Biochemist: The target is small ribosomal subunit protein bS20: MPSEKSERSSKRKQIRNRSIRSTTRTFIAKARSTIESGDQELASNTVKQAIKSLDKAAKRGVIHSNNAARRKSRLVKKLNSIPQ

The starting binder is a nanobody: EVQLLESGGGEVQPGGSLRLSCAASGFLLWAYAMSWYRQAPGKQREWVSTINYDGSTDYAESVKGRFTISRDNAKNTLYLQMSSLRAEDTAVYYCAKGLLLSPSSPSDPGAYDYWGQGTLVTVKP

In silico complex, binder last:
Amino acid sequence: MPSEKSERSSKRKQIRNRSIRSTTRTFIAKARSTIESGDQELASNTVKQAIKSLDKAAKRGVIHSNNAARRKSRLVKKLNSIPQ
Amino acid sequence: EVQLLESGGGEVQPGGSLRLSCAASGFLLWAYAMSWYRQAPGKQREWVSTINYDGSTDYAESVKGRFTISRDNAKNTLYLQMSSLRAEDTAVYYCAKGLLLSPSSPSDPGAYDYWGQGTLVTVKP
Repeated sequence: MPSEKSERSSKRKQIRNRSIRSTTRTFIAKARSTIESGDQELASNTVKQAIKSLDKAAKRGVIHSNNAARRKSRLVKKLNSIPQ
Repeated sequence: EVQLLESGGGEVQPGGSLRLSCAASGFLLWAYAMSWYRQAPGKQREWVSTINYDGSTDYAESVKGRFTISRDNAKNTLYLQMSSLRAEDTAVYYCAKGLLLSPSSPSDPGAYDYWGQGTLVTVKP
């Protein structure tokens, strides 16, 4: 049976992971929205924010590094497709 | 269309300095790892330096302390500042665009999908 210490540690991890996932989803959504708007300067800034959040999530083990790499690559490809 | 255009090569005396430029078009330079490679006559293309999307840099041991990779994101341009040049630095220098934002093996030529035409650096004996 898990100890009381083990249960508290597990709960903290769940709260942290949920917060990191929620923040990451928010930044990805903002990045996609600004890319669709066609404003390359704004999109570049929001994509940088999303990349930073994805890196944090992968470093913390909240998402797998392969997942983070794939999502970053897709965002950058979309960003580069904005007509100049 | 992705294009990489190197410039800044020339002749220089031993101990001299040069700055190479690589003007990029068709992609946002900051979003990819960017590298310099060089190829001396009769030799294989050799990795020199990489700058990753996050600004982190890495260098071949033979150039550490003498070469500095940098970029200007507003000009979409990659640079290589070379100092304390030696005869063995004589080569054609190539700019390369990474497939990834930060490759795990930047010294592997397979990590790059576009290459420039090169600029010749000659260090006199």

Where do they meet?

Structural biologist: On a helical surface of the target. Every structure and outcome here reflects a prediction rather than a laboratory measurement. Numbering runs sequentially along each chain, without an antibody scheme.

In the binder's CDR1 loop, Leu28 rests against target Gln40 and Leu79, and its backbone hydrogen-bonds to Asn80. Trp30 covers target Ser44, Lys48 and Leu79. Ala31 and Tyr32 meet target Val76, with Tyr32 also hydrogen-bonding to Asn80. In CDR2, Tyr53 lies against target Ile51 and hydrogen-bonds to Asp55. In CDR3, Leu101 touches target Lys72 and Val76.

Biochemist: With that as our working design, what does F27L/L28V/Y32F do?

Structural biologist: The modelled interaction gets weaker, and the mutant has no reliable placement, so its contacts can't be read. Phe27 only grazes target Asn80. Valine shortens Leu28's reach and phenylalanine lacks Tyr32's hydrogen-bonding hydroxyl, so either could contribute.

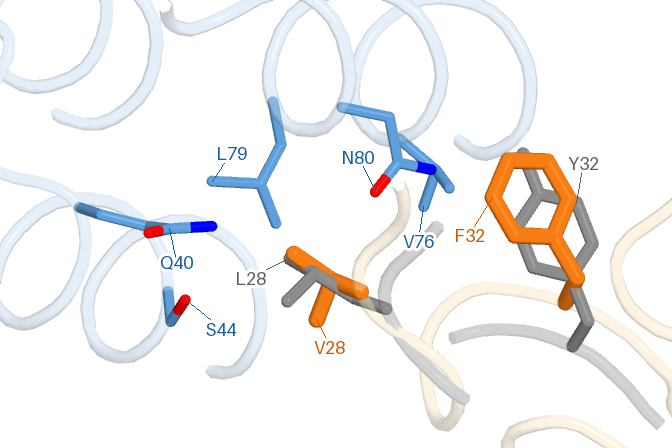
L28V/Y32F near target Gln40, Val76, Leu79 and Asn80, with old side chains gray, new ones orange and target residues blue. These views use one predicted model apiece and draw its polar contacts as dashes; some don't hold up in repeat predictions, and the text doesn't count them.

Biochemist: What about M34T/S56T/P109E?

Structural biologist: That is computed to be unfavorable. These positions, one in each binder loop, have no steady hold on the target, so contacts don't explain it.

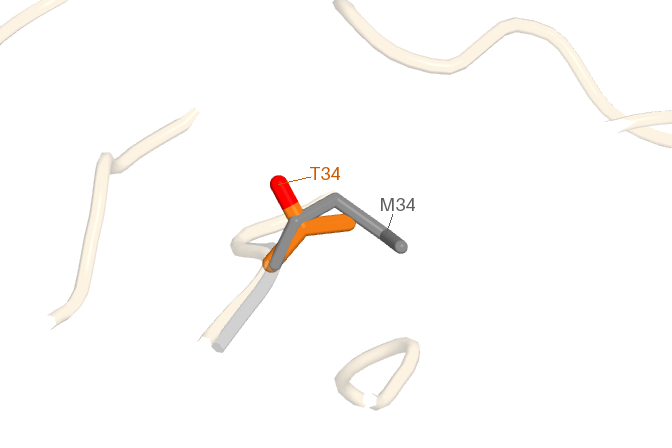
M34T, with no target residue close enough to draw.

Biochemist: And W30V/Y32L, both in CDR1?

Structural biologist: The modelled interaction weakens, leaving no dependable pose. Two aromatic side chains become smaller aliphatic ones, probably sacrificing Trp30's broad cover of target Ser44, Lys48 and Leu79 along with Tyr32's hydrogen bond.

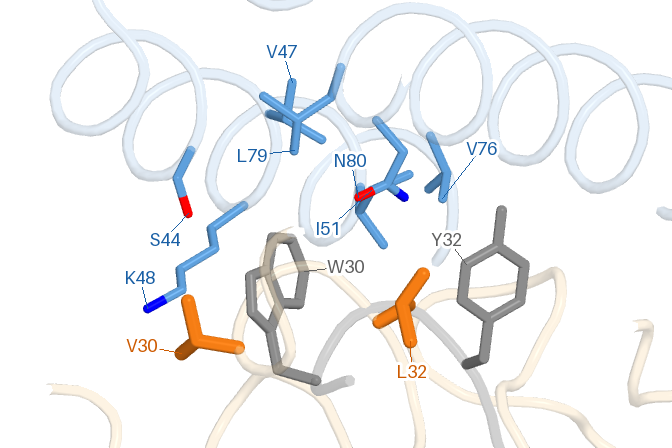
W30V/Y32L near target Ser44, Lys48, Val76, Leu79 and Asn80.

Biochemist: How does L28G/Y53T fare?

Structural biologist: It comes out unfavorable in the prediction. Glycine has no side chain to lay against target Leu79, and threonine is probably too short to span target Ile51 and Asp55 as Tyr53 does.

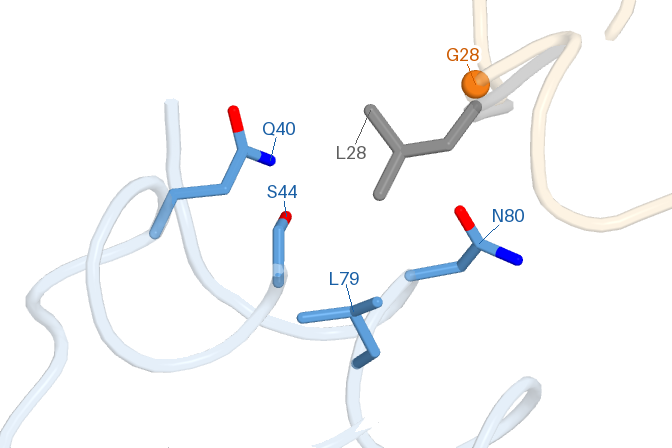
L28G, overlaid on the working design's pose, near target Gln40, Leu79 and Asn80.

Biochemist: What happens with L28E/Y32S/Y53N?

Structural biologist: The modelled interaction gets weaker. The original residues cover target Leu79, Val76 and Ile51, respectively. Charged or small polar replacements plausibly suit those hydrophobic partners poorly, though their effects can't be separated.

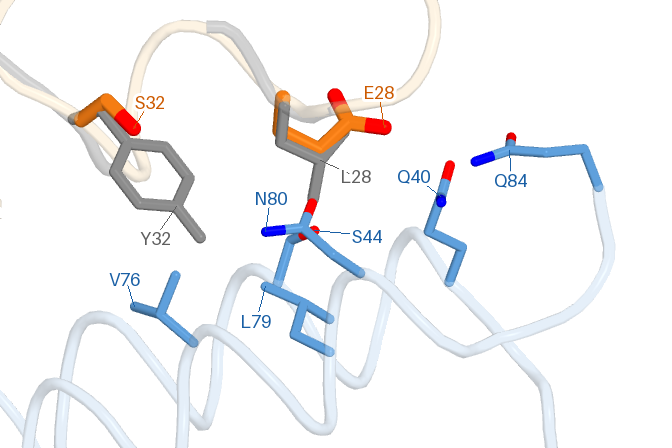
L28E/Y32S, overlaid on the working design's pose, near target Gln40, Val76, Leu79 and Asn80.

Biochemist: And A33R/L99N/D108G?

Structural biologist: This mutant is computed to be unfavorable. None of the replaced residues, in CDR1 and CDR3, consistently touches the target. Altered loop shape is possible, but the contacts offer no explanation.

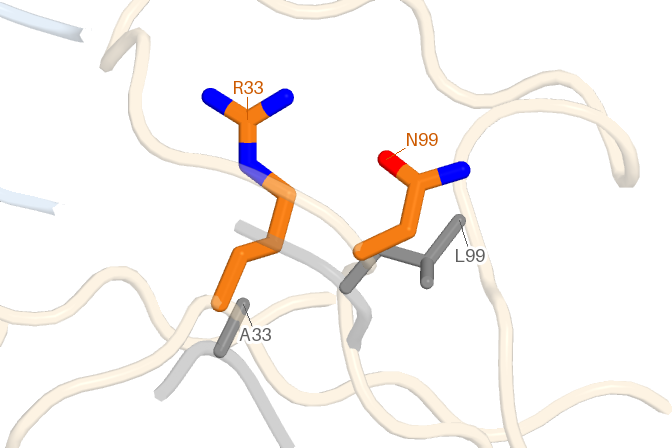
A33R/L99N, with no target residue within drawing range.

Biochemist: What does Y32L/Y53I give?

Structural biologist: A weaker modelled interaction, with uncertain placement. Both positions stay hydrophobic but lose their rings and the hydroxyls available to target Asn80 and Asp55. That suggests hydrophobicity alone is insufficient for at least one of them.

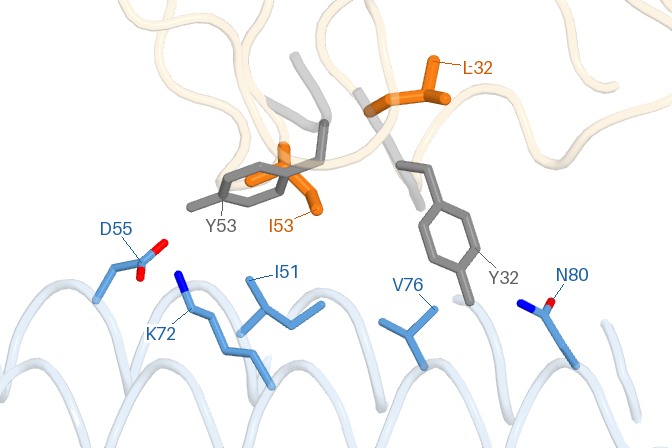
Y32L/Y53I near target Ile51, Asp55, Val76 and Asn80.

Biochemist: How about F27Y/Y53D?

Structural biologist: The pair is computed to be unfavorable. Binder position 27, at the interface's edge, merely gains a hydroxyl. I suspect position 53 more, since aspartate removes the ring from target Ile51 and could repel target Asp55.

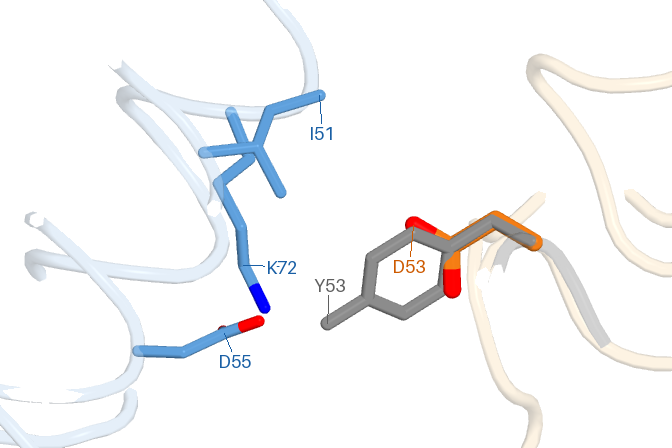
Y53D, overlaid on the working design's pose, near target Ile51, Asp55 and Lys72.

Biochemist: And F27L/L28I/L101N?

Structural biologist: The modelled interaction weakens. Besides the loss of the peripheral Phe27 ring, isoleucine's different branching may fit target Gln40 and Leu79 less well, while asparagine offers target Val76 less nonpolar surface than Leu101.

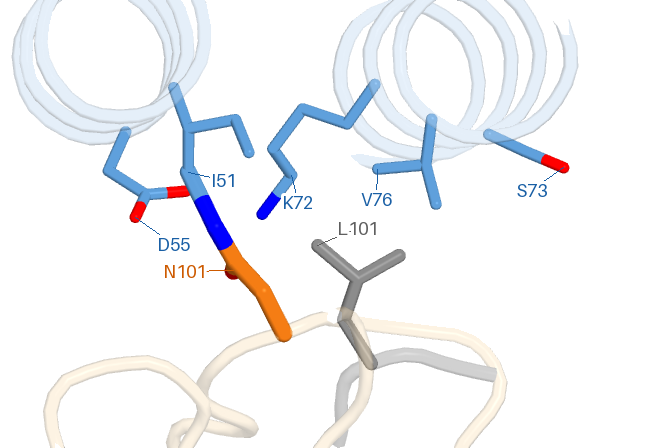
L101N near target Lys72, Ser73 and Val76.

Biochemist: What comes of W30R/Y53V/L101F?

Structural biologist: It is computed to be unfavorable, and no convincing pose emerges. Arginine would bring positive charge beside target Lys48, valine cannot keep Tyr53's bond to target Asp55, and phenylalanine might crowd target Lys72 and Val76.

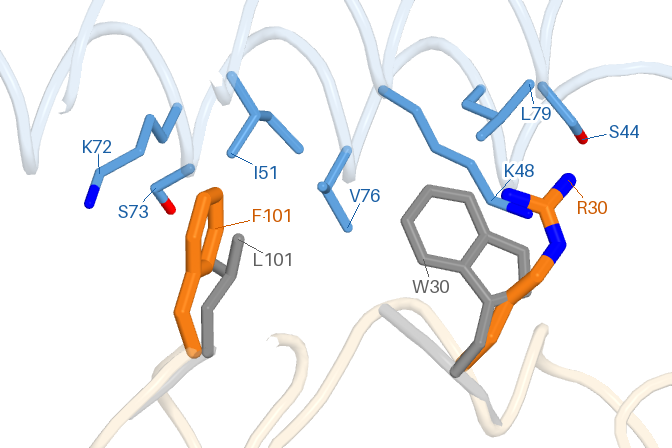
W30R/L101F, overlaid on the working design's pose, near target Lys48, Lys72, Val76 and Leu79.

Biochemist: And A31L/G110D?

Structural biologist: The modelled interaction gets weaker. Ala31 sits against target Val76, where leucine may be too bulky. Gly110 has no lasting target contact, but replacing a flexible glycine could disturb CDR3.

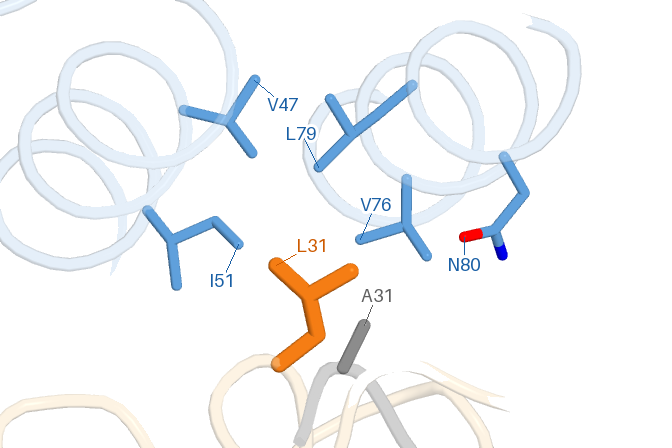
A31L near target Val47, Ile51, Val76 and Leu79.

Biochemist: What does G55D/G98A do?

Structural biologist: The modelled interaction gets stronger, and this mutant becomes the working design. Neither position, in CDR2 and CDR3 respectively, steadily touches the target before or after, so contacts don't account for the gain. Replacing glycines might restrain the loops.

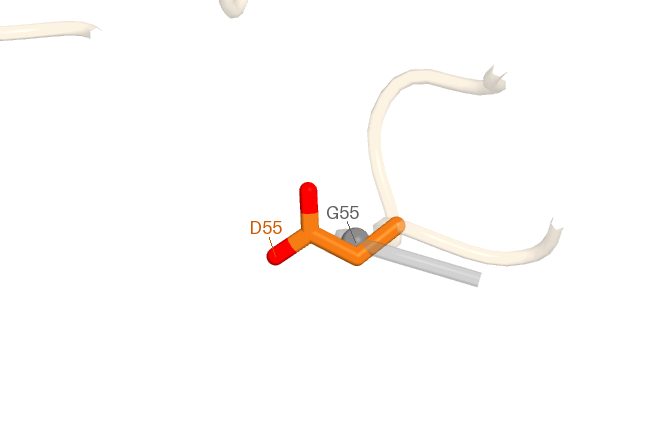
G55D in the binder, with no target residue near enough to show.

Biochemist: On that background, what about A31P/A33R/D54L?

Structural biologist: The modelled interaction gets much stronger, and all three changes are kept. Pro31 retains alanine's contact with target Val76 and may stiffen CDR1. Leu54 lies against target Lys52, presumably along its hydrocarbon stem, whereas Asp54 had no steady partner. Arg33, also present in an earlier unfavorable mutant, makes no consistent contact.

Elsewhere, Trp30 gains target Val47, Tyr53 gains target Lys52, and Leu100 reaches target Val76. Tyr53 gives up a hydrogen bond to target Lys72, while Leu101 leaves target Lys72 and Val76 and sits against Ala69. The benefit may come from this broader resettling, and no single change can take the credit.

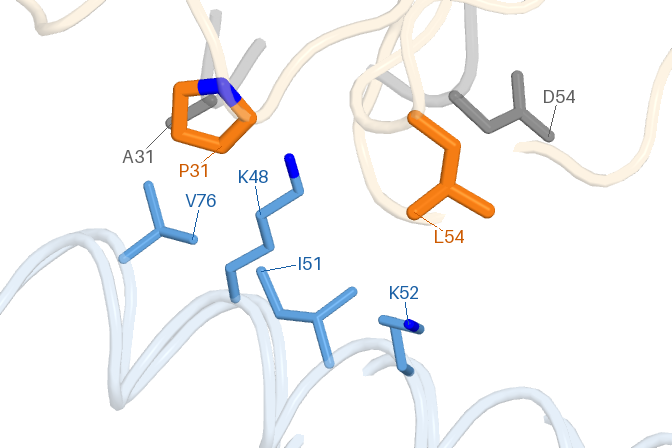
A31P/D54L near target Lys48, Ile51, Lys52 and Val76.

Biochemist: How does F27Q/W30Y/L101S compare with that working design?

Structural biologist: It is computed to be highly unfavorable. Trp30 now hydrogen-bonds to target Ser44 and also covers Val47, Lys48 and Leu79, which tyrosine's smaller ring may not manage. Polar replacements for Phe27, near target Asn80, and Leu101, on target Ala69, could also cost something.

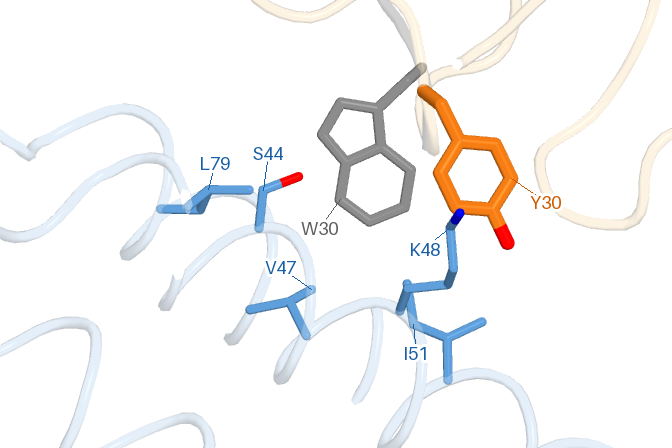
W30Y near target Ser44, Val47, Lys48 and Leu79.

Biochemist: And Y32F/Y53V/L101N?

Structural biologist: The modelled interaction becomes far weaker, with no trustworthy placement. Phenylalanine could still cover target Val76, but valine probably cannot reproduce Tyr53's contacts with target Ile51, Lys52 and Asp55. Asparagine also seems a poorer partner for target Ala69.

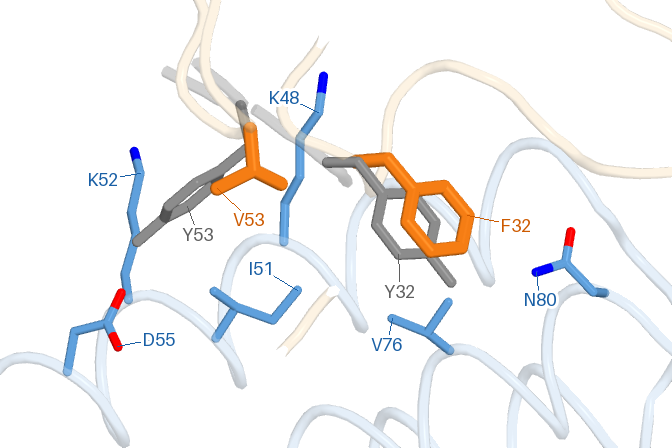
Y32F/Y53V near target Ile51, Lys52, Asp55 and Val76.

Biochemist: What about N52D/S56T/L99D?

Structural biologist: That is computed to be favorable, and all three join the working design. These CDR2 and CDR3 positions lack steady target contacts before and after, leaving the cause open. Added negative charge might complement this lysine- and arginine-rich target at a distance, although earlier mutants containing P109E or G110D fare worse.

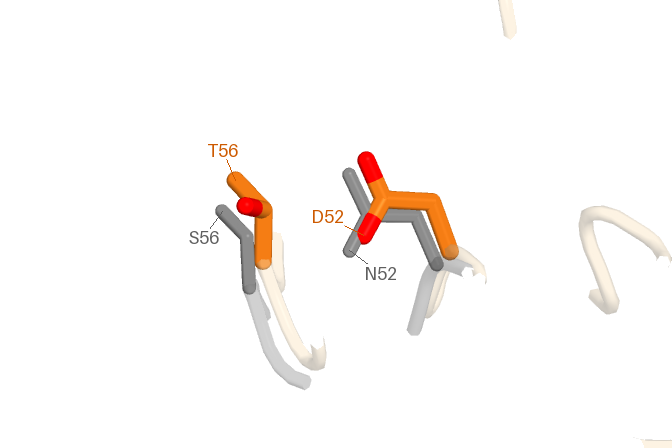
N52D/S56T, with no target residue close enough to appear.

Biochemist: What happens with Y32A/L100K/L101W?

Structural biologist: The modelled interaction gets much weaker. Tyr32 and Leu100 both cover target Val76, so truncating one and charging the other likely undermines that patch, besides removing Tyr32's bond to target Asn80. Tryptophan may be too large where Leu101 now meets target Ala69 and Ser73.

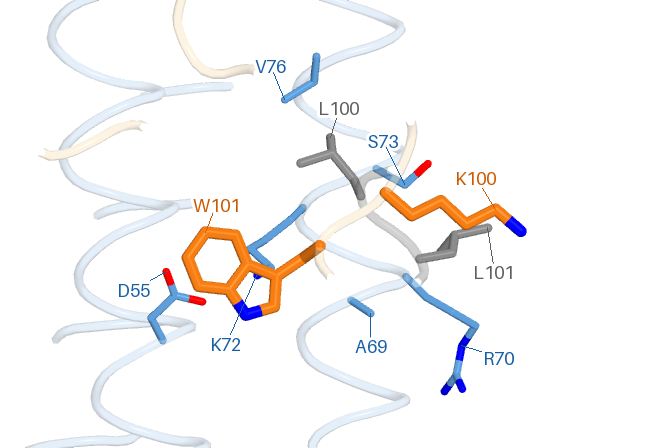
L100K/L101W, overlaid on the working design's pose, near target Ala69, Lys72, Ser73 and Val76.

Biochemist: And L28Y/Y32N?

Structural biologist: It is computed to be strongly unfavorable. Tyrosine may not fit Leu28's place against target Gln40 and Leu79. Asparagine can hydrogen-bond, but probably lacks Tyr32's reach across target Val76 to Asn80.

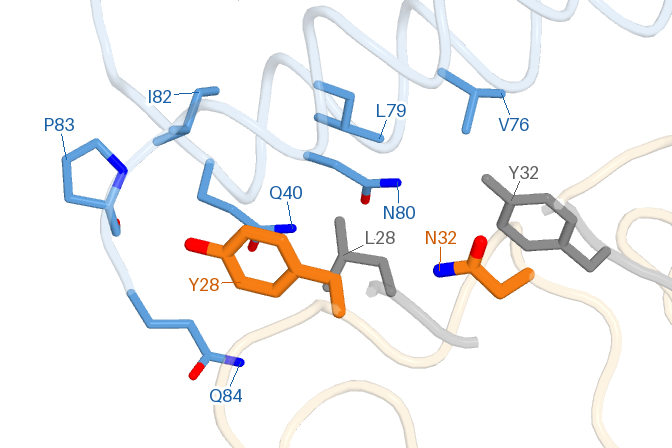
L28Y/Y32N near target Gln40, Val76, Leu79 and Asn80.

Biochemist: Which design comes out best overall?

Structural biologist: The one carrying A31P/A33R/N52D/D54L/G55D/S56T/G98A/L99D. Its modelled interaction is much stronger than the starting design's, and confidence in its predicted interface is moderate.

Its sequence is: EVQLLESGGGEVQPGGSLRLSCAASGFLLWPYRMSWYRQAPGKQREWVSTIDYLDTTDYAESVKGRFTISRDNAKNTLYLQMSSLRAEDTAVYYCAKADLLSPSSPSDPGAYDYWGQGTLVTVKP

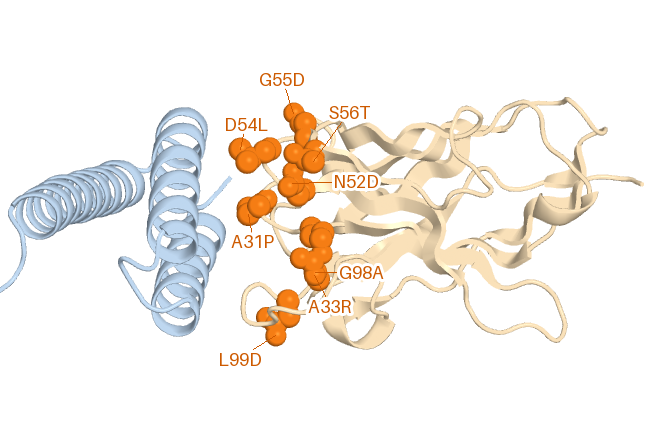
The final complex, with the target pale blue, the binder pale orange and side chains that differ from the start as orange spheres.

Biochemist: So what does this target want from a binder?

Structural biologist: The predictions favor hydrophobic cover of its helices, supported by hydrogen bonds. In CDR1, that means leucine at 28 against target Gln40 and Leu79, tryptophan at 30 across target Ser44, Val47, Lys48 and Leu79, a compact residue such as proline at 31 on target Val76, and tyrosine at 32 reaching target Val76 and Asn80.

In CDR2, they favor tyrosine at 53, lying along target Lys48, Ile51 and Lys52 and bonding to Asp55, with leucine at 54 against target Lys52. In CDR3, leucines at 100 and 101 cover target Val76, Ala69 and Ser73. Acidic residues are accommodated at binder positions 52, 55 and 99, outside the direct contacts.

The predictions argue against shrinking the interface aromatics, dropping their hydrogen-bonding groups, or replacing the leucines at 28, 100 and 101 with polar or bulkier residues. Since every mutant combines changes, these preferences for individual positions remain inferences.